# Fitting an antibody to a STAS/SEC14 domain-containing protein

Let's begin with a glutamate. It sits on a helix of our target, a STAS/SEC14 domain-containing protein from Hymenobacteraceae, with an aspartate next door and another glutamate one turn away. Facing this acidic cluster is our binder, an antibody Fv. Nobody has measured binding here: every structure and every effect we discuss is a computer prediction.

Here is the target: MPKTELKKPNGDVFLIAERAPDNSYIHAQWIGIQTLDTVKQGGSLYIEMLEDQPCSRLLNNHKELIGPWDIAQDWIVQYWTPKVMELGLEYMGQVLASGIYGKMSFHQLHQHIGDKFQIKMFEEVAPALEWLLTVDSEKSHLTPTR

And here is the starting antibody: VH: QVQLTESGPGLVAPSQSLSITCTVSGFSHTNAEAHWVRQPPGKGLEWLVVISAGGKTAYNSALKSRLSISKDNSKSQVFLKMNSLQTDDTAMYYCARRWIMGYWGQGTTLTVSS VL: DIELTQSPATLSVTPGDSVSLSCRASQSAYFPGHWYQQKSHESPRLLIKYISTLQSGIPSRFSGSGSGTDFTLSINSVETEDFGMYFCQQQNGDIVTFGGGTKLEIK

The two are predicted to dock like this:
């Protein structure tokens, strides 16, 4: 499956998006400083990927994201979230940004979207992916044991 | 290969209703949004309506009272109805698919004339 | 609804010239900066999405730029196949608006 890179006018990559070969998840890797325009472009690419082929699992990777992106909160809550829910997003493994401001932006977003689909936050990619790939075993409404 | 084919009546009298069908062939885009766009002769593009993957609809506000859109995913078809046709409804009618309209049909001409 | 104003209405150029087409929105759009080409007797063709993302199969002489309410489609070294109409498009919520178009014609 091909990677898609989105670049700022200066040539810097701000998003790498890739569908897993078996379509078990989509990996969205956000890089550097984000603006309202870069979030709109990246979020729109993901919506188009879901239109091409449904995929219920998103690995949303902010590990390399720098700084706050609060300016994009309204757009994500009002426009992106309803679209992706309608297209079948069910599980989001969120890899938090390394920096405090990127983390704070996601915690703020989570207050508005945390009940829309299942979101779990992680510090690292590997545990997030492991969770994403095992979470659907409970889709039959079985109650997990502790 | 994806193809979109519009089919409609061609010529109708004023005050009648339009019903046109968009059929997707070659590849099913049941999860993609569907749009109708028209273009009067020698003029620009006018967006009419969208139906989303989940069946939500939104309409051009100036035309909303006269338009309806529906779909049948099992047949890969999208339908446009337009009531109370007037001569200024004469146009090429296009079906377009995806949220960002990357797939367009060839269009079907509607002429509204006595 | 957001209005899109395209300028100029007509550009007359010689093949080999470089041109820029302008699109101005009446207010900031949630999904700005899509561009379409329409040649005579053809359906519209998506060129640019999300301001600057070139659609697959579109020649690299086309590029998009802009921010806020001002967007530009650039064609570097116009070829004879490029003549026709160009429309900008935005989406605000579920509502779509097209600009009035710019005609690119041979001088």
């Amino acid at each position: 499956m091909p990677k898609t890179e989105l670049k700022k006018p200066n040539g810097d990559v701000f998003l790498i998006a890739e569908r897993a070969p078996d379509n078990s998840y989509i990996h969205a890797q956000w890089i550097g400083i984000q603006t309202l325009d870069t979030v709109k472009q990246g979020g729109s690419l993901y919506i188009e990927m879901l239109e091409d082929q449904p995929c219920s699992r998103l690995l949303n990777n902010h590990k390399e994201l720098i700084g706050p992106w609060d300016i994009a909160q309204d757009w994500i809550v009002q426009y992106w979230t309803p679209k992706v829910m309608e297209l079948g997003l069910e599980y989001m493994g969120q890899v938090l940004a390394s920096g405090i401001y990127g983390k704070m932006s996601f915690h703020q977003l989570h207050q508005h979207i945390g009940d829309k689909f299942q979101i779990k936050m992680f510090e690292e990619v590997a545990p997030a992916l492991e969770w994403l790939l095992t979470v659907d075993s409970e889709k039959s409404h079985l109650t997990p044991t502790r | 290969q994806v193809q979109l084919t519009e089919s409609g009546p061609g010529l109708v009298a004023p005050s009648q209703s339009l019903s046109i069908t968009c059929t997707v062939s070659g590849f099913s885009h049941t999860n993609a949004e569907a749009h109708w766009v028209r273009q009067p002769p020698g003029k620009g593009l006018e967006w009419l309506v969208v139906i989303s993957a989940g069946g939500k609809t939104a309409y051009n506000s100036a035309l909303k009272s006269r338009l309806s859109i529906s779909k049948d995913n099992s047949k890969s078809q999208v339908f446009l109805k337009m009531n109370s046709l007037q001569t200024d409804d004469t146009a090429m009618y296009y079906c377009a698919r995806r949220w960002i309209m990357g797939y367009w049909g060839q269009g079907t001409t509607l002429t509204v004339s006595s | 609804d957001i209005e899109l104003t395209q300028s100029p209405a007509t550009l007359s150029v010689t093949p080999g010239d470089s041109v820029s087409l302008s699109c101005r929105a009446s207010q900031s759009a949630y999904f700005p900066g899509h561009w379409y080409q329409q040649k005579s007797h053809e359906s519209p063709r998506l060129l640019i999405k999300y301001i600057s993302t070139l659609q697959s199969g579109i020649p690299s002489r086309f590029s998009g730029s802009g921010s806020g309410t001002d967007f530009t489609l650039s064609i570097n070294s116009v070829e004879t196949e490029d003549f026709g109409m160009y429309f900008c498009q935005q989406q605000n919520g579920d509502i779509v608006t097209f600009g009035g178009g710019t005609k690119l014609e041979i001088k």

Numbering runs sequentially along each chain, with no antibody scheme. Our glutamate is target Glu51, and the heavy-chain loops gather around it and reach across to target Lys83 and Glu86. The light chain covers neighboring ground, including target Lys40, Ser44, Glu48 and Tyr79. Each candidate is built on, and compared with, the best design so far, which I'll call the parent sequence.

## The first and second loops of each chain

If we apply heavy-chain Ser52Ile + light-chain Tyr50His, predicted binding goes down sharply. In the parent sequence, the CDR-H2 serine hydrogen-bonds to target Glu86, while the CDR-L2 tyrosine lies against target Gln41, Ser44 and Glu48. Isoleucine has no hydroxyl to offer, and histidine has a shorter reach. Either could matter, but this candidate cannot be placed reliably on the target, so its contacts are unknown.

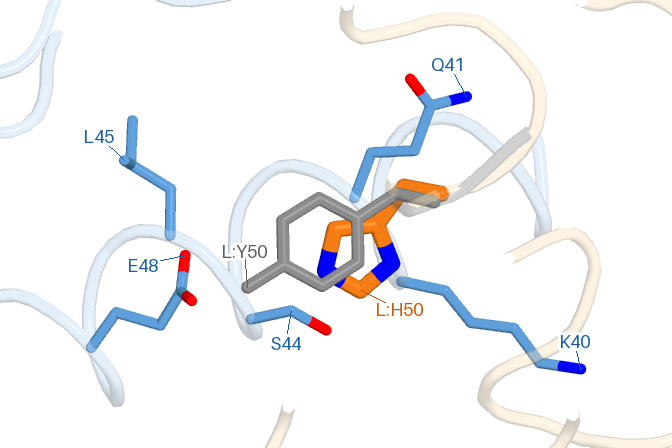
Light-chain Tyr50His is laid onto the earlier pose, with the old side chain gray, the new one orange, and target Gln41, Ser44 and Glu48 among the residues in blue. Throughout, dashed lines are the polar contacts of just the one model drawn; the text follows the consensus of the predictions, so the two can differ.

For heavy-chain Asn31Thr + heavy-chain Gly54Ser, the computed effect on binding is roughly null. In CDR-H1, threonine trades asparagine's hydrogen bond to the backbone of target Leu50 for one to that of Glu51, and touches target Pro54. In CDR-H2, serine keeps glycine's backbone bond to target Glu86 and adds side-chain contact. The extra contacts bring no evident gain, and the parent sequence stays.

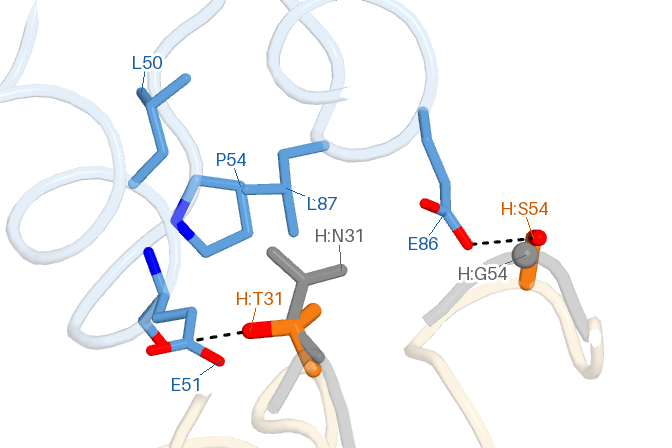
Heavy-chain Asn31Thr + heavy-chain Gly54Ser appear with target Leu50, Glu51, Pro54, Glu86 and Leu87.

A quick look at heavy-chain Ala53Thr + light-chain Tyr30Leu + light-chain Lys49Ile: it seems to hurt predicted binding badly. The CDR-H2 alanine only grazes target Glu86 and Leu87, the CDR-L1 tyrosine rests on target Trp75 and Tyr79, and the framework lysine forms a salt bridge with target Glu48. Isoleucine cannot make that bridge, which is one possible cause, but no dependable complex emerges to tell us more.

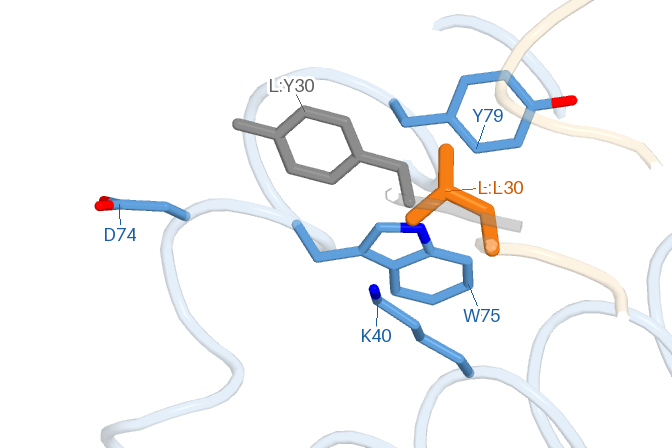
Light-chain Tyr30Leu is shown with target Lys40, Asp74, Trp75 and Tyr79.

Against this target, the light-chain Tyr50Glu candidate is predicted to be about as good a binder as the parent sequence. Tyrosine's broad contact with target Gln41, Ser44 and Glu48 shrinks to a hydrogen bond with Ser44. Meanwhile heavy-chain Ala32 settles against target Glu51, so adjustments elsewhere may compensate. The ring appears dispensable at this stage, though the change is not kept.

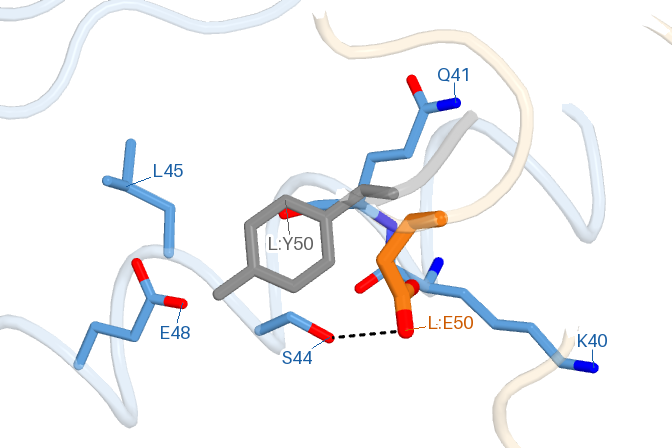
Light-chain Tyr50Glu sits beside target Lys40, Gln41, Ser44, Leu45 and Glu48.

## The light-chain framework and the surrounding loops

With heavy-chain Ser52Asp + light-chain Lys49Arg + light-chain Gly93Thr, the antibody is expected to bind far less avidly. Its position on the target becomes uncertain, so we reason from the old contacts. Aspartate would put a negative charge where serine bonds to target Glu86. Arginine preserves the charge facing target Glu48, while threonine adds bulk where CDR-L3 skims target Tyr79. Repulsion from Glu86 is plausible, but is not tested alone.

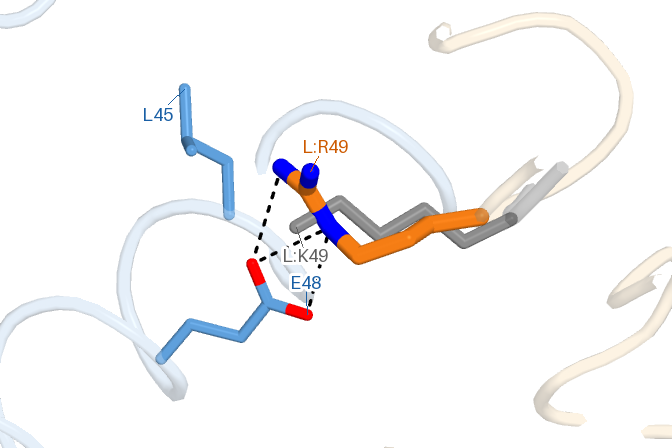
Light-chain Lys49Arg is drawn with target Leu45 and Glu48.

From what the model says, light-chain Tyr30Leu + light-chain Lys49Arg likely has little effect on binding. Leucine gives up tyrosine's contacts with target Asp74 and Trp75 but still meets Tyr79, and arginine maintains the salt bridge to target Glu48. We keep the parent sequence. Since this pair is tolerated, suspicion for the earlier losses shifts toward the changes that accompanied each of them.

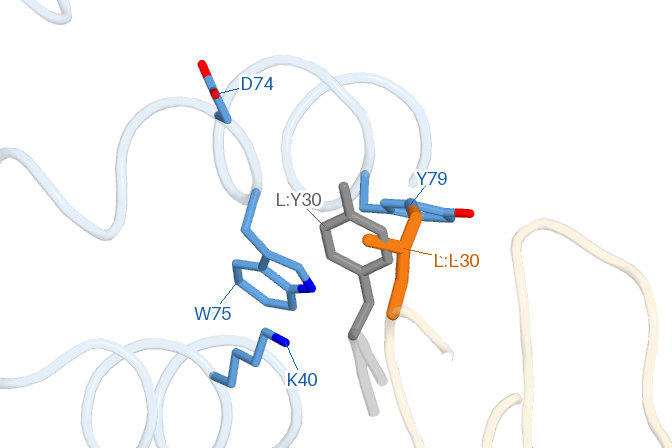
Target Lys40, Asp74, Trp75 and Tyr79 are shown with light-chain Tyr30Leu.

## CDR-H3 and the helical face

If we make heavy-chain Trp99Tyr + light-chain Ala29Gly, predicted binding goes up. Like tryptophan, the CDR-H3 tyrosine lies against target Ser44, Ile47 and Lys83, with its backbone bonded to Glu51. The CDR-L1 glycine retains a backbone bond to target Lys40. The benefit may be indirect: heavy-chain Ile100 now reaches target Glu48, and heavy-chain Glu33 is no longer close to the like charge of target Glu86. Both changes enter the parent sequence, with neither taking sole credit.

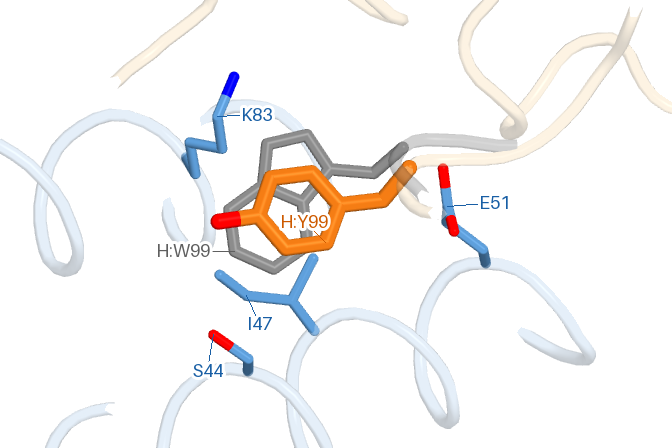
Heavy-chain Trp99Tyr appears among target Ser44, Ile47, Glu51 and Lys83.

For heavy-chain Tyr99Ala + light-chain Gly29Trp, the computed effect is unfavorable. Both positions keep their backbone hydrogen bonds, but alanine loses the ring's contacts with target Ser44, Ile47 and Lys83, and heavy-chain Ile100 leaves target Glu48. New light-chain contacts with target Lys40 apparently do not make up for this. My inference is that this surface prefers a large side chain to cover it.

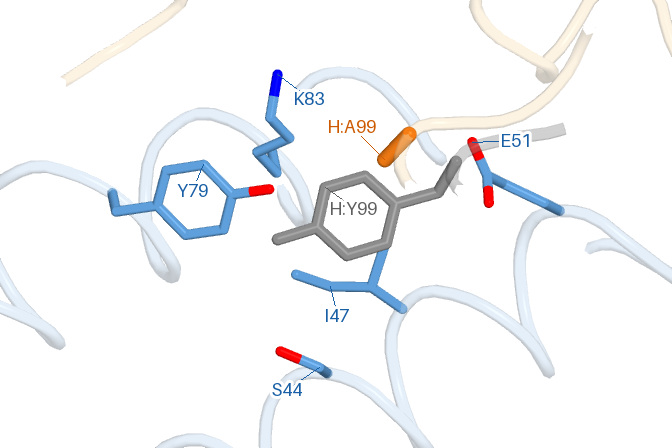
Heavy-chain Tyr99Ala is shown with target Ser44, Ile47, Glu51, Tyr79 and Lys83.

Now a glance at heavy-chain Asn31Asp + heavy-chain Ile100Tyr + light-chain Asp94Glu: it seems to weaken modelled binding greatly. In the parent sequence, the asparagine touches target Leu87, the isoleucine touches target Glu48, and the aspartate pairs with target Lys83. Added negative charge, a bulkier ring or a longer acidic arm could each disturb the fit. Without a trustworthy structure, we cannot choose among them.

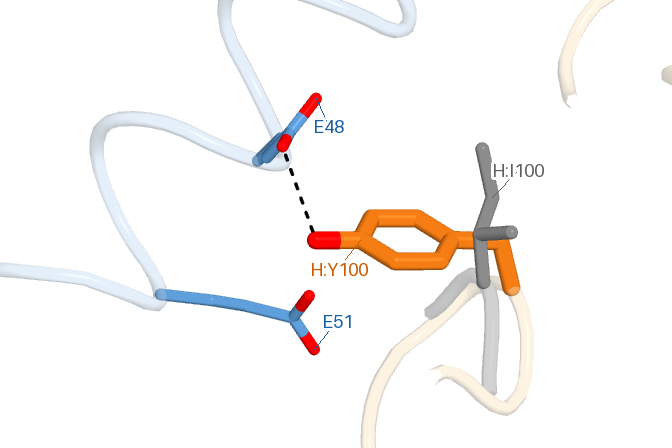
Heavy-chain Ile100Tyr is drawn beside target Glu48 and Glu51.

## CDR-H1 and CDR-H2 at the helix ends

The heavy-chain Ala32Lys candidate is predicted to be a better binder than the parent sequence. Alanine hardly reaches target Glu51. Lysine lies along that residue, hydrogen-bonds to its backbone and forms a salt bridge with target Asp52. A long, positively charged side chain seems well suited to this acidic helix end, and here the change stands alone. We carry it forward.

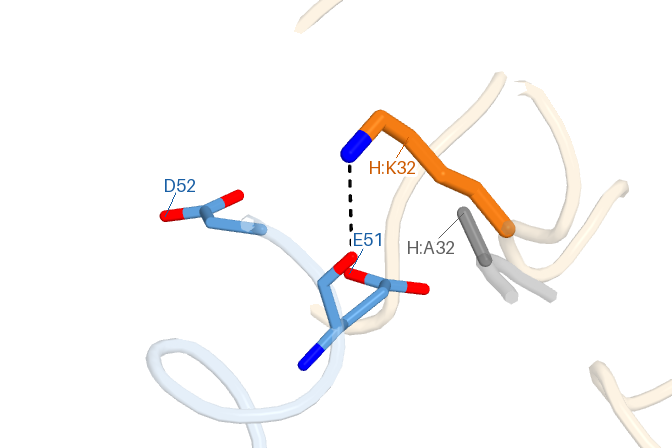
Heavy-chain Ala32Lys appears with target Glu51 and Asp52.

With heavy-chain Ala53Val, the antibody may well bind less avidly, according to the prediction. Valine makes fuller contact with target Leu87 than alanine does. However, heavy-chain Lys32 loses its bridge to target Asp52, and heavy-chain His29 leaves target Gln53 and Pro54. Extra bulk in CDR-H2 seems to be paid for in the neighboring loop.

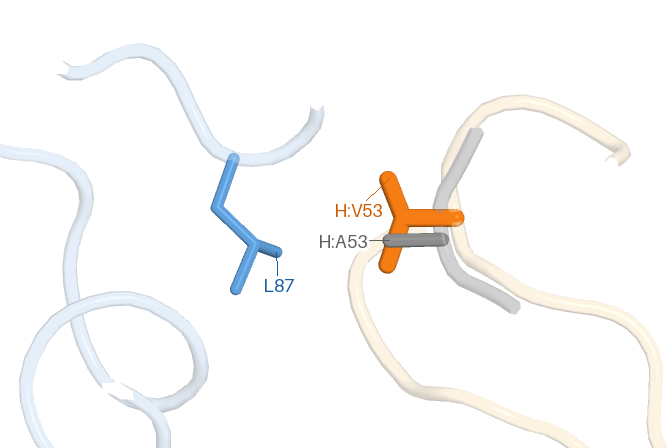
Heavy-chain Ala53Val is shown next to target Leu87.

Going by the model, heavy-chain Lys32Ile likely diminishes binding a great deal. No reliable arrangement is found, and isoleucine cannot reproduce lysine's polar contacts with target Glu51 and Asp52. Charge may not be the whole story: alanine supports a defined complex here, so isoleucine's branched shape may also fit poorly.

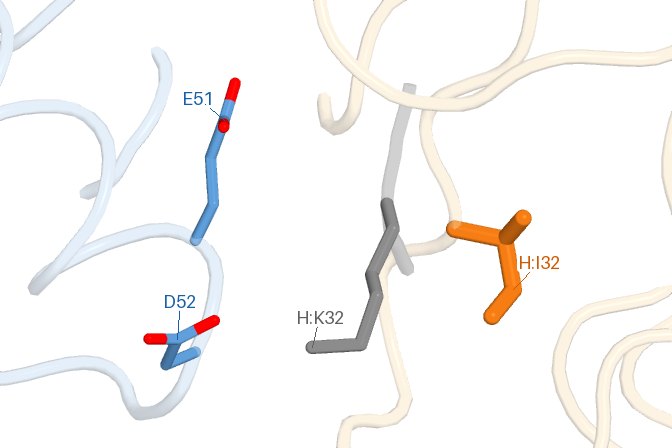
Heavy-chain Lys32Ile appears with target Glu51 and Asp52.

## The base of CDR-H3 and the rim of the interface

If we introduce heavy-chain Arg98Tyr + light-chain Asp94Tyr, predicted binding falls steeply. The arginine forms salt bridges with target Glu48, Glu51 and Asp52, and the aspartate forms one with target Lys83. The tyrosines merely rest against Glu51 and Lys83, respectively, and heavy-chain Lys32 loses its bridge too. Losing charge pairs across both chains probably contributes.

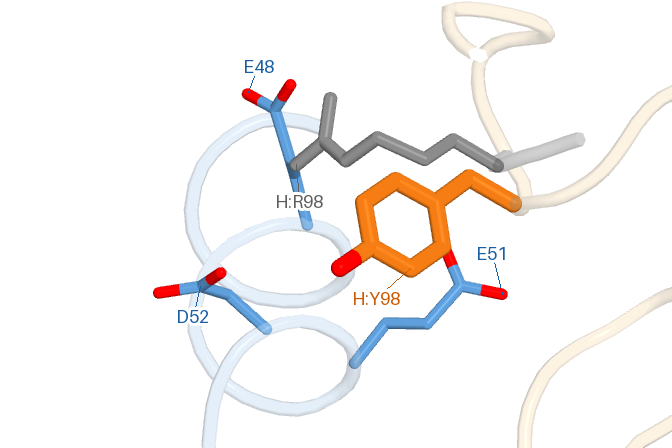
Heavy-chain Arg98Tyr is drawn with target Glu48, Glu51 and Asp52.

The candidate with heavy-chain Arg98Gly + light-chain Ser52Asn + light-chain Val96Ala is computed to bind better than the parent sequence. Glycine surrenders the arginine's salt bridges, so they are evidently not essential. In CDR-L2, asparagine bonds to the backbone of target Lys7, where serine has no lasting contact; light-chain position 96 has none before or after. Heavy-chain Lys32 keeps its bridge this time. Perhaps glycine lets the loops settle differently, but we cannot separate the changes, and all three go forward.

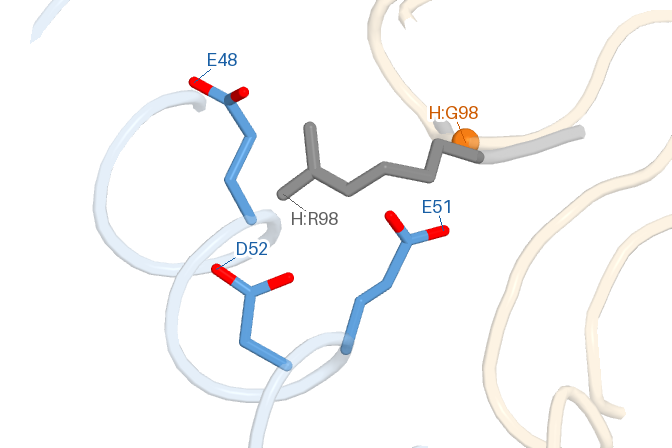
Heavy-chain Arg98Gly is drawn with target Glu48, Glu51 and Asp52.

A quick look at light-chain Tyr30Gly: it seems neutral for predicted binding. In the current parent sequence, this tyrosine has left target Trp75 and Tyr79 and only brushes Asp37. Glycine makes no persistent contact, so there is probably little to lose. The tyrosine stays.

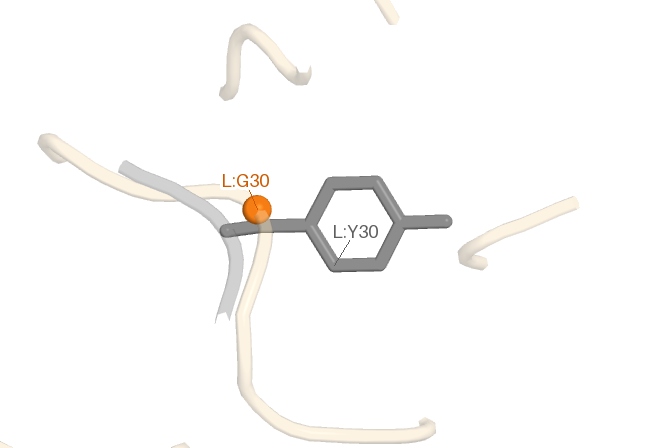
Light-chain Tyr30Gly is shown with no target residue near enough to draw.

With heavy-chain Gly55Ser + heavy-chain Gly98Glu, we expect far weaker binding. These glycines sit just within reach of target Glu86 and Glu51, respectively. Glutamate would bring negative charge toward the acidic cluster, and serine might restrict CDR-H2. Both ideas remain inferences, because the candidate has no convincing placement.

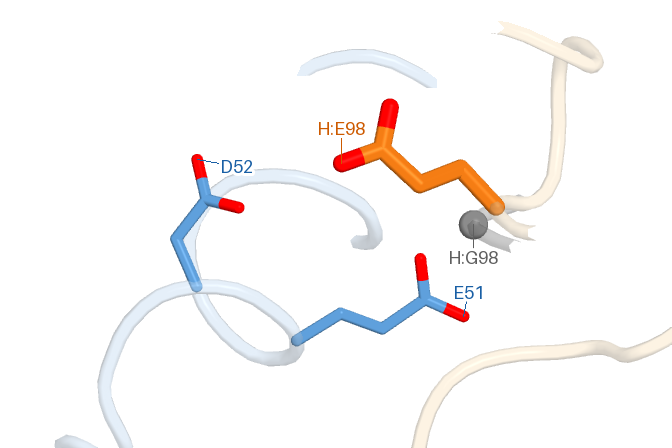
Heavy-chain Gly98Glu is shown near target Glu51 and Asp52.

## The interface as a whole

The best design overall carries heavy-chain Ala32Lys + Arg98Gly + Trp99Tyr and light-chain Ala29Gly + Ser52Asn + Val96Ala. It is predicted to bind far better than the starting antibody, and its interface is modelled with confidence.

Here is its sequence: VH: QVQLTESGPGLVAPSQSLSITCTVSGFSHTNKEAHWVRQPPGKGLEWLVVISAGGKTAYNSALKSRLSISKDNSKSQVFLKMNSLQTDDTAMYYCARGYIMGYWGQGTTLTVSS VL: DIELTQSPATLSVTPGDSVSLSCRASQSGYFPGHWYQQKSHESPRLLIKYINTLQSGIPSRFSGSGSGTDFTLSINSVETEDFGMYFCQQQNGDIATFGGGTKLEIK

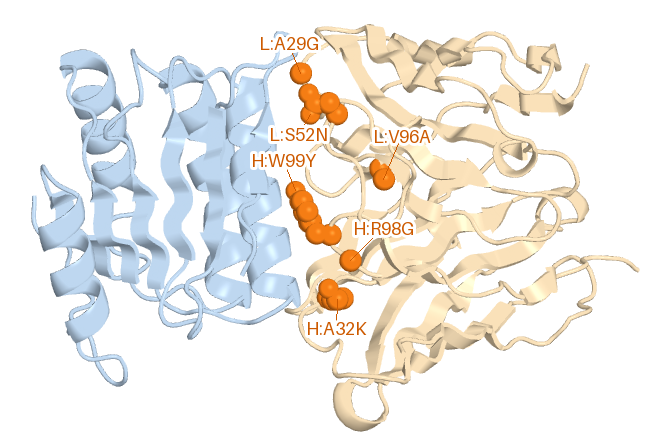
The whole final complex has the target in pale blue and the binder in pale orange, with side chains that differ from the start as orange spheres.

So what does this target want? The predictions favor a long, positive side chain at heavy-chain 32, against target Glu51 and Asp52, and an aromatic ring at heavy-chain 99, covering target Ser44 and Ile47. Around these, the favored design keeps a small hydrogen-bond donor at heavy-chain 52 for target Glu86, a positive charge at light-chain 49 and isoleucine at heavy-chain 100 for target Glu48, and aspartate at light-chain 94 for target Lys83. Light-chain Tyr50 makes broad contact, though an earlier parent sequence tolerates glutamate there. Heavy-chain Gly98 and light-chain Asn52 are favored as part of a combination.

The predictions argue against branched hydrophobic residues at heavy-chain 32 and 53. More tentatively, since those changes never come alone, they also discourage new acids at heavy-chain 31, 52 and 98, where the target already presents negative charge.